Scientist: The target is a YdeI/OmpD-associated family protein from Actinomycetes: MRGRHLLGLSNANRQAAGVAIGDEVEVEVELDTQPRVVVEPPDFARALDDDPVARAAYDGLAYSRKREHVRAIESAKSPDTRRRRIEKAIATLRD

The starting binder is an antibody Fv, numbered sequentially along each chain: VH: QVQLQESGAGLVKPSETLSLTCGVAGGSISDYNWSWIRQPPGKGLEWIGEIRRGGSTKYNPSLKSRVTISVDTSKSQFSLKLSSVTAADTAVYYCARPPKDPVLNRAFYYWGQGTLVTVSS VL: DIQMTQSPSILSASVGDRVTITCRASQSILYHLAWYQQKPGKAPTLVIYDSTKLKSGVPSRFSGTESGTEFTLTISSLQPDDFATYYCQQDLYRPETFGQGTKLEIK

Structure prediction before any mutation:
């Protein structure tokens, strides 16, 4: 539980679930049980649900790796680019 | 060219089980997802559910306790069972297939011709 | 479930007219909208997918647009073969859901 630093990033790390961190952290765990959940874009979730191998691989990734996939997908400027990035993510996950 | 054709009894008594089969020609049934969709006379379309390659199923929550979809690869067929039917289940029933790659979309590119099932005593 | 609301329910038009049918989703579905044409006694056939893309073989007089949660199907110069019922459908969320239909009738 120790060894983590909160360099003012805690608010920026809020999840879509809206969980707020409390400062008592509870002596040990206080609040700070902010869930580290990456919200799946619905079209990516659809693709994962349709590919059990990719779904299992994605579900096993660490938080930061999941976030990288989602950022790559959500930063796409067009539907065709977004679709291609989802395809790339699925292919990477099946490797 | 893929061809789909529904078959089964056109009349079912209330409280019994509606049972339909979709025959698939012109493609490998194990490579795709397959759906059932229904349309009450004079009304719109309702997705019932699908069986996916690999065998898993997804059902419309409004029906899921009564729906079973299965596949028989040796006969190139997939089936619908809907239990405990009432007059509200009278509809034309279609089988349908989306694209092979789920990233593309789930629009239904291929449809059977449809079969009317009437629920009546 | 995502509600898809079409308007109008019935549209009367003449050959050569420009007609527009509207479909509104109850929440964002991105671009994941399809349009189907259905003639009496027949199965639906896909006209447009991904909100704006024509299915192969569909005449170029058909087009689709999207703006937020509002989608349109336009036929630029109506032909006799175009009189049918049209349905929109979202395919992003399960259950996939359809609009209630727009019947396009000859005036």
């Amino acid at each position: 539980m120790r060894g983590r630093h909160l360099l003012g990033l805690s608010n920026a790390n809020r999840q879509a679930a809206g969980v707020a961190i409390g400062d008592e952290v509870e002596v040990e765990v206080e609040l700070d049980t902010q869930p580290r959940v990456v919200v799946e874009p619905p079209d990516f979730a659809r693709a994962l649900d349709d590919d059990p191998v990719a779904r299992a691989a994605y579900d096993g990734l660490a938080y930061s790796r999941k976030r990288e996939h989602v950022r790559a997908i959500e930063s796409a400027k067009s539907p065709d680019t977004r679709r291609r990035r989802i395809e790339k993510a699925i292919a990477t996950l099946r490797d | 060219q893929v061809q789909l054709q529904e078959s089964g009894a056109g009349l079912v008594k209330p409280s019994e089980t509606l049972s339909l089969t979709c025959g698939v020609a012109g493609g490998s049934i194990s490579d795709y997802n397959w759906s059932w969709i229904r349309q009450p006379p004079g009304k719109g379309l309702e997705w019932i559910g699908e069986i996916r390659r690999g065998g898993s199923t997804k059902y419309n929550p409004s029906l899921k306790s009564r729906v079973t979809i299965s596949v028989d690869t040796s006969k190139s067929q997939f089936s619908l069972k809907l239990s405990s039917v009432t007059a509200a289940d009278t509809a034309v029933y279609y089988c349908a297939r989306p694209p092979k790659d789920p990233v593309l979309n789930r629009a239904f590119y291929y449809w059977g011709q449809g079969t009317l099932v009437t629920v009546s005593s | 479930d995502i509600q898809m609301t079409q308007s109008p329910s019935i549209l009367s038009a003449s050959v050569g007219d420009r007609v527009t049918i509207t479909c509104r989703a109850s929440q964002s579905i991105l671009y994941h909208l399809a349009w189907y044409q259905q003639k009496p006694g027949k199965a639906p056939t896909l006209v447009i997918y991904d909100s704006t893309k024509l299915k192969s073989g569909v005449p170029s007089r058909f087009s689709g647009t999207e703006s937020g949660t509002e989608f349109t199907l336009t036929i630029s110069s109506l032909q006799p073969d175009d009189f049918a019922t049209y349905y929109c459908q979202q395919d992003l969320y399960r259950p996939e859901t359809f609009g209630q239909g727009t019947k396009l009738e000859i005036k």

How does it sit?

Colleague: Its loops meet two helical stretches. On one, target Arg46 contacts light His32 and Asp91, while target Asp50 forms salt bridges with heavy Arg52, heavy Arg106 and light Arg94. On the other, target Arg83 pairs with light Asp50 and hydrogen-bonds to the backbone of heavy Val103 and Leu104. All structures and outcomes here are computed, with no experimental confirmation.

Scientist: What happens with isoleucine in place of heavy Ser56 and tyrosine in place of heavy Lys58?

Colleague: Predicted affinity rises, and this variant becomes the incumbent, the design that further edits build on. Neither original CDR-H2 residue holds a steady contact. Now Tyr58 hydrogen-bonds to the backbone of target Asp49, and Ile56 grazes target Pro52. Either could contribute by widening the interface.

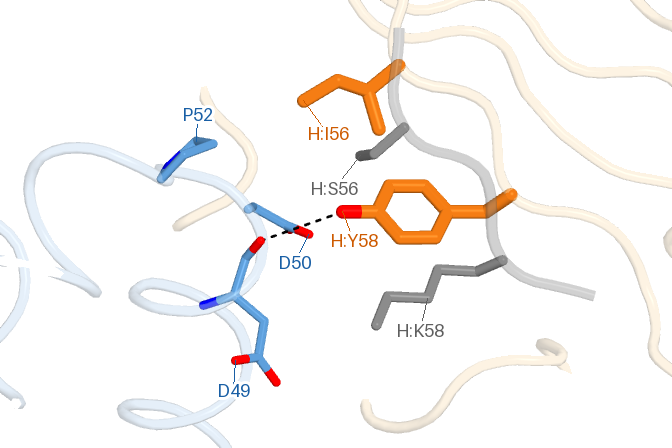
Heavy Ile56 and Tyr58 with target Asp49, Asp50 and Pro52, showing old side chains in gray, new ones in orange and target residues in blue. Only one of the repeated predictions is pictured each time, with dashes for its possible hydrogen bonds; the text goes by what most predictions agree on, which may be fewer bonds.

Scientist: And threonine in place of heavy Val103, glutamate in place of light Asp50 and serine in place of light Lys53?

Colleague: That ranks far worse, with no reliable placement on the target. In the incumbent, Val103 rests against target Ile86 and Glu87, while light Asp50 and Lys53 pair with target Arg83 and Asp80. Making a packing residue polar while removing a salt bridge may be too costly.

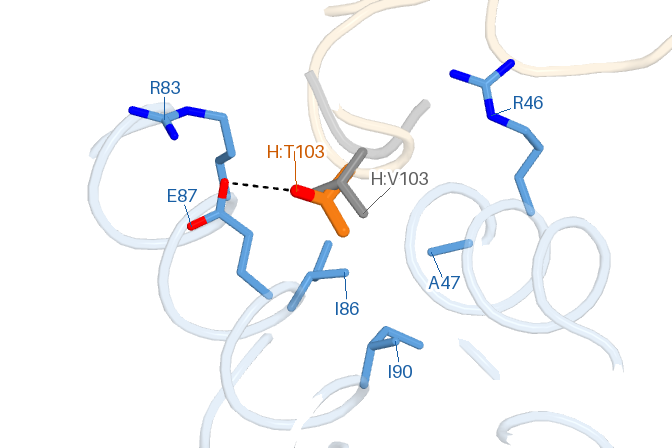
Threonine in place of heavy Val103, with target Arg83, Ile86 and Glu87.

Scientist: What about leucine in place of light Tyr93 and methionine in place of light Arg94?

Colleague: The variant is predicted to bind more weakly. Leucine keeps this CDR-L3 contact with target Pro42, but uncharged methionine cannot reproduce the salt bridge to target Asp50, a plausible cause. Light Asp91 also loses its bridge to target Arg46.

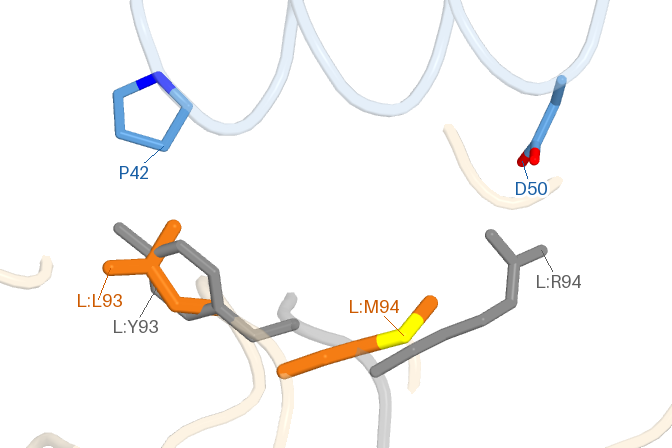
The edits to light Leu93 and Met94, with target Pro42 and Asp50.

Scientist: Glutamate in place of light Asp50, with tyrosine in place of light Leu92?

Colleague: Predicted affinity is about the same, so the incumbent stays. The longer acid still pairs with target Arg83. Tyrosine keeps the packing against target Pro42 and Asp43 and adds a hydrogen bond to Arg82. Lost salt bridges from light Asp91 and Arg94 may offset that gain.

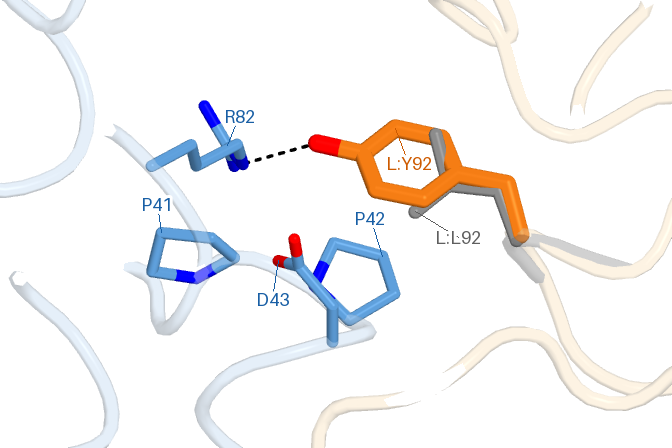
Tyrosine in place of light Leu92, with target Pro42, Asp43 and Arg82, the old binder overlaid on the new pose.

Scientist: How about asparagine in place of both heavy Tyr58 and light Leu30, plus tryptophan in place of light Asp91?

Colleague: Predicted affinity falls sharply, and the binding position becomes uncertain. The edits remove the tyrosine that reaches target Asp49, a leucine brushing target Pro42, Asp43 and Arg82, and an acid paired with target Arg46. Tryptophan may crowd that arginine, but the effects can't be separated.

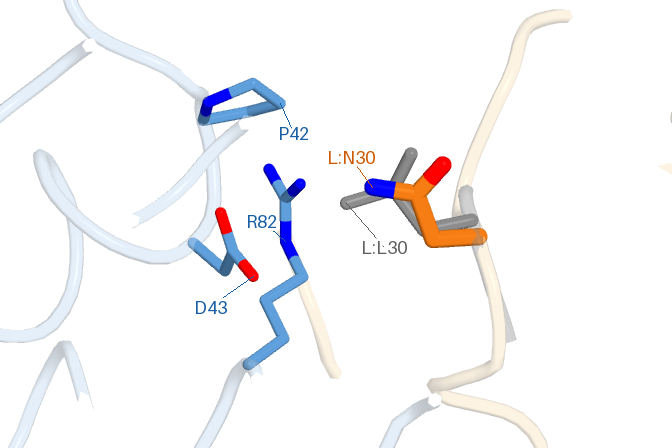
Asparagine in place of light Leu30, overlaid on the earlier pose with target Pro42, Asp43 and Arg82.

Scientist: In the heavy chain, what of tyrosine in place of Arg52, glutamate in place of Val103 and serine in place of Arg106?

Colleague: They are predicted to destabilize the complex greatly, leaving no trustworthy arrangement. Two arginines that contact target Asp50 disappear, and an acid goes where valine lies against target Ile86 and Glu87. Lost attraction and new repulsion are both plausible.

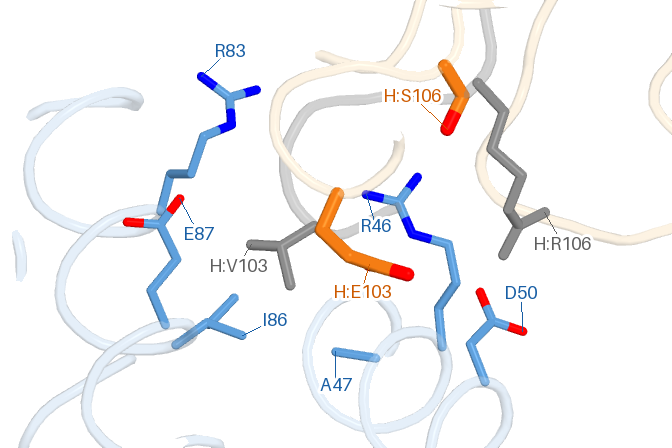
The edits to heavy Glu103 and Ser106, overlaid on the earlier pose with target Arg46, Asp50, Ile86 and Glu87.

Scientist: And glutamate in place of light His32?

Colleague: It ranks far worse. This CDR-L1 histidine hydrogen-bonds to target Arg46, so an acid might seem a natural substitute, yet no dependable pose emerges. Repulsion from nearby target Asp43 could be the reason.

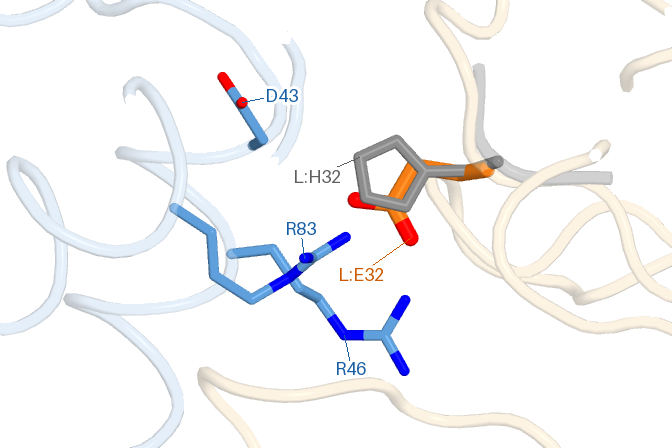
Glutamate in place of light His32, with target Asp43, Arg46 and Arg83.

Scientist: Tyrosine in place of heavy Arg52, with asparagine in place of light Arg94?

Colleague: Predicted affinity is lower. Tyrosine lies against target Arg46 and Asp50 but lacks the old hydrogen bond to the latter's backbone, and asparagine gives up the salt bridge to that aspartate. Light Asp91 also lets go of target Arg46. Heavy Arg53 now pairs with target Asp50, apparently without making up the difference.

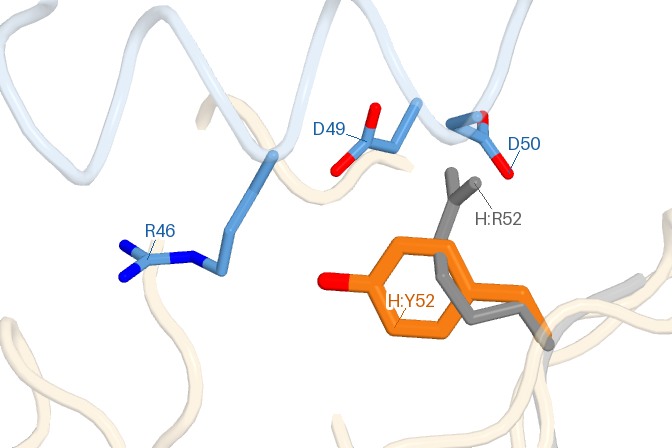
Tyrosine in place of heavy Arg52, with target Arg46, Asp49 and Asp50, the old binder overlaid on the new pose.

Scientist: In heavy CDR-H3, what about methionine in place of Asp101, tryptophan in place of Val103 and isoleucine in place of Leu104?

Colleague: That ranks about level and isn't kept. Methionine removes a negative charge near target Glu87, tryptophan covers target Arg83, Ile86 and Glu87, and isoleucine retains the backbone bond to Arg83. Any benefit may be cancelled as light Asp91 and Arg94 lose their salt bridges.

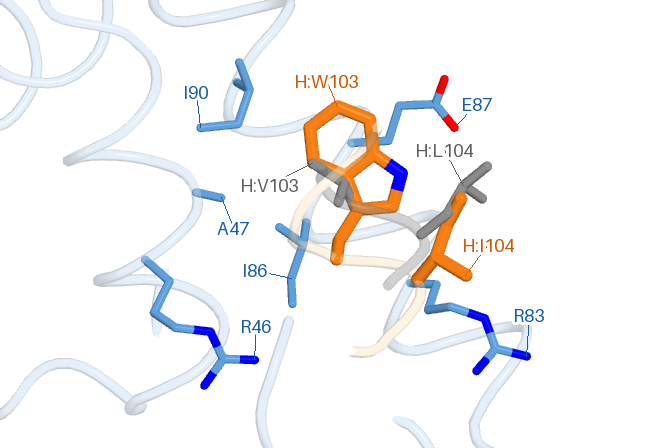
The edits to heavy Trp103 and Ile104, with target Arg83, Ile86 and Glu87.

Scientist: And tyrosine in place of light Asp91 with valine in place of light Tyr93?

Colleague: Predicted affinity hardly moves, and the incumbent stands. Position 91 loses its salt bridge to target Arg46 but keeps its backbone bond, and light Leu92 adds another. The smaller valine no longer reaches target Pro42. The charge at 91 looks dispensable.

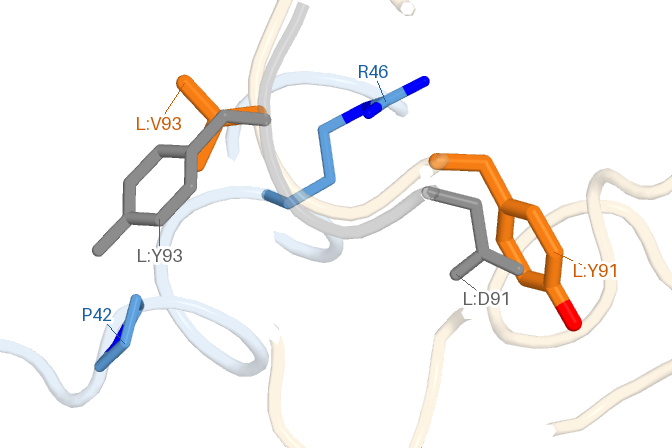
The edits to light Tyr91 and Val93, with target Pro42 and Arg46.

Scientist: What does glutamine in place of light Asp91 do?

Colleague: This variant is predicted to bind more tightly and becomes the incumbent. Again the salt bridge goes, while the backbones of light 91 and 92 hydrogen-bond to target Arg46. Light Arg94 also settles against that arginine despite their like charges. A neutral amide may help the loop fit around it. The tyrosine variant makes the same backbone bonds without improving, perhaps because it also gives up light Tyr93.

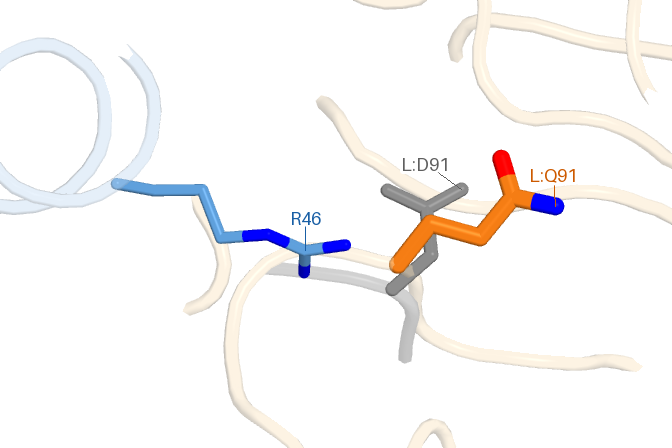
Glutamine in place of light Asp91, with target Arg46.

Scientist: Tryptophan in place of heavy Pro102, with aspartate in place of light Leu92?

Colleague: Predicted affinity is much lower, with no convincing docking. Leu92 sits against target Pro42 and Asp43, where an acid would probably be repelled. Pro102 only skims target Arg83, but exchanging its rigid ring for a bulky side chain could reshape CDR-H3.

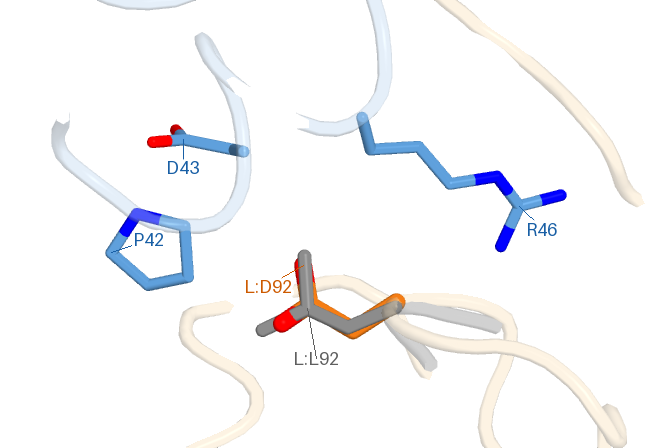
Aspartate in place of light Leu92, overlaid on the earlier pose with target Pro42, Asp43 and Arg46.

Scientist: How about lysine in place of light Tyr31 and glutamate in place of light Asp50?

Colleague: That variant is predicted to bind far more weakly, and its placement is unresolved. Tyr31 lies against target Pro79 and Arg83, so lysine would trade an aromatic surface for a positive charge beside an arginine. It is the likelier cause, since the glutamate keeps the Arg83 salt bridge in an earlier variant.

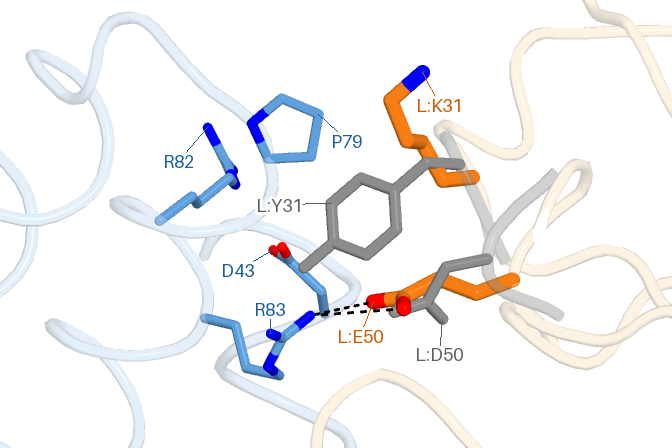
The edits to light Lys31 and Glu50, with target Asp43, Pro79, Arg82 and Arg83.

Scientist: And tyrosine in place of heavy Arg52 with aspartate in place of light Arg94?

Colleague: The pair is predicted to destabilize the complex severely, and no clear pose remains. Both arginines form salt bridges with target Asp50 in the incumbent. Removing them and placing an acid nearby probably turns attraction into repulsion.

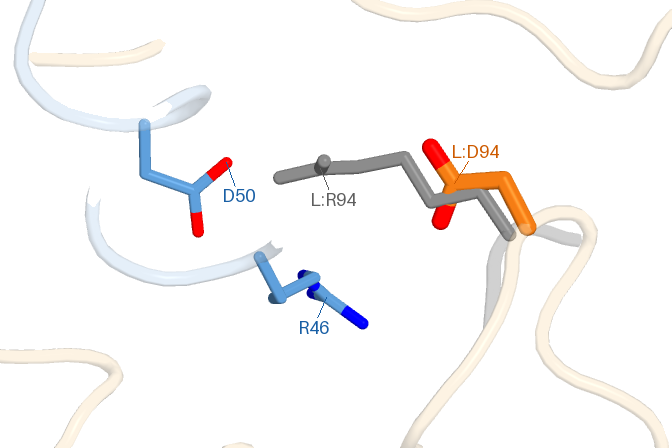
Aspartate in place of light Arg94, overlaid on the earlier pose with target Arg46 and Asp50.

Scientist: What about isoleucine in place of heavy Val103 and leucine in place of heavy Arg106?

Colleague: Predicted affinity is higher, and both edits carry forward. Packing at 103 shifts from target Ile86 and Glu87 to Glu87 and Ile90, while heavy Leu104 takes over target Ile86. Leu106 only brushes target Arg46, where the old arginine presses a like charge against it. Wider nonpolar contact and reduced repulsion could both help.

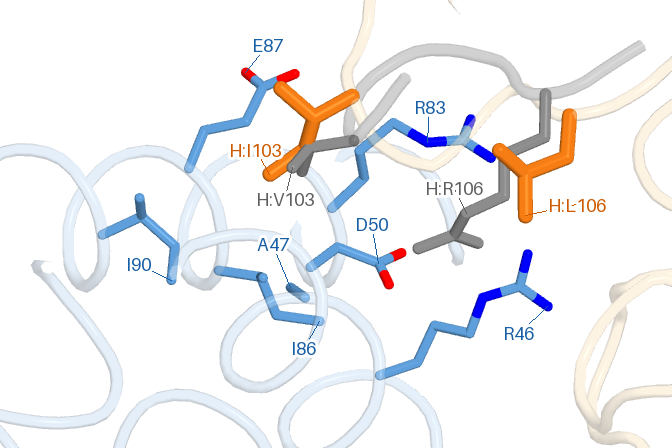
The edits to heavy Ile103 and Leu106, with target Arg46, Ile86, Glu87 and Ile90.

Scientist: Asparagine in place of light Glu96?

Colleague: Predicted affinity falls. In the incumbent, this CDR-L3 glutamate forms a salt bridge with target Arg46, whereas the shorter, neutral asparagine makes no lasting contact. That arginine seems to benefit from an acid here, even though it needs none at light 91.

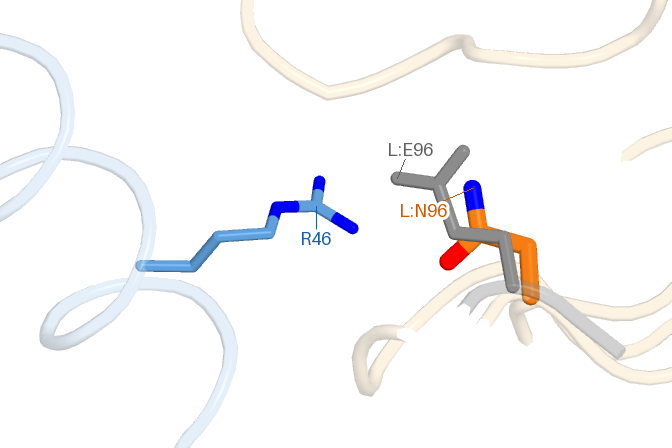
Asparagine in place of light Glu96, with target Arg46.

Scientist: And leucine in place of heavy Arg52, asparagine in place of heavy Gly54 and leucine in place of light His32?

Colleague: This ranks better and becomes the incumbent. Leu52 still lies against target Asp50, giving up a salt bridge but also removing a positive charge near target Arg46. Asn54 hydrogen-bonds to that aspartate's backbone, where glycine has no steady contact. Light Leu32 touches target Asp43 more lightly than histidine does, and light Tyr31 gains a hydrogen bond to it. Less repulsion and new hydrogen bonds may explain the gain, though no edit can be credited alone.

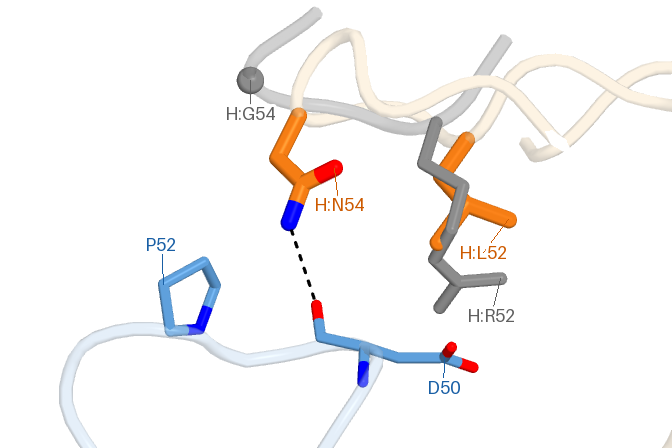
The edits to heavy Leu52 and Asn54, with target Asp50 and Pro52.

Scientist: Which design is best overall?

Colleague: That incumbent, which ranks far better than the start and has a confidently predicted interface. It carries heavy Leu52, Asn54, Ile56, Tyr58, Ile103 and Leu106, with light Leu32 and Gln91.

Its sequence is: VH: QVQLQESGAGLVKPSETLSLTCGVAGGSISDYNWSWIRQPPGKGLEWIGEILRNGITYYNPSLKSRVTISVDTSKSQFSLKLSSVTAADTAVYYCARPPKDPILNLAFYYWGQGTLVTVSS VL: DIQMTQSPSILSASVGDRVTITCRASQSILYLLAWYQQKPGKAPTLVIYDSTKLKSGVPSRFSGTESGTEFTLTISSLQPDDFATYYCQQQLYRPETFGQGTKLEIK

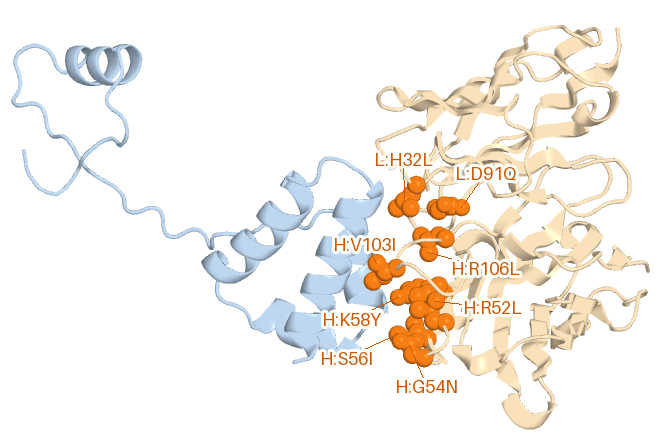
The whole final complex, with the target pale blue, the binder pale orange and side chains that differ from the start as orange spheres.

Scientist: So what does this target want from a binder?

Colleague: The predictions favor surrounding target Arg46 with acids at light 96 and heavy 50, backbone hydrogen bonds from light 91 and 92, and nonpolar side chains at heavy 104 and 106. At light 91, neutral glutamine is preferred to aspartate.

Around target Asp50, they favor keeping light Arg94, since every variant replacing it ranks worse, although always alongside another edit. Leucine packing at heavy 52 and hydrogen-bonding residues at heavy 54 and 58 complete that site.

On the other helix, they favor a nonpolar residue at heavy 103, an aromatic at light 31 against target Pro79 and Arg83, and retaining the salt bridges from light Asp50 and Lys53 to target Arg83 and Asp80.

They disfavor glutamate at light 32 and, on the less certain evidence of combined edits, lysine at light 31 and acids at light 92, light 94 or heavy 103. The target's arginines sit among acids, so a binder charge is expected to help only where it suits the neighbors as well as its partner.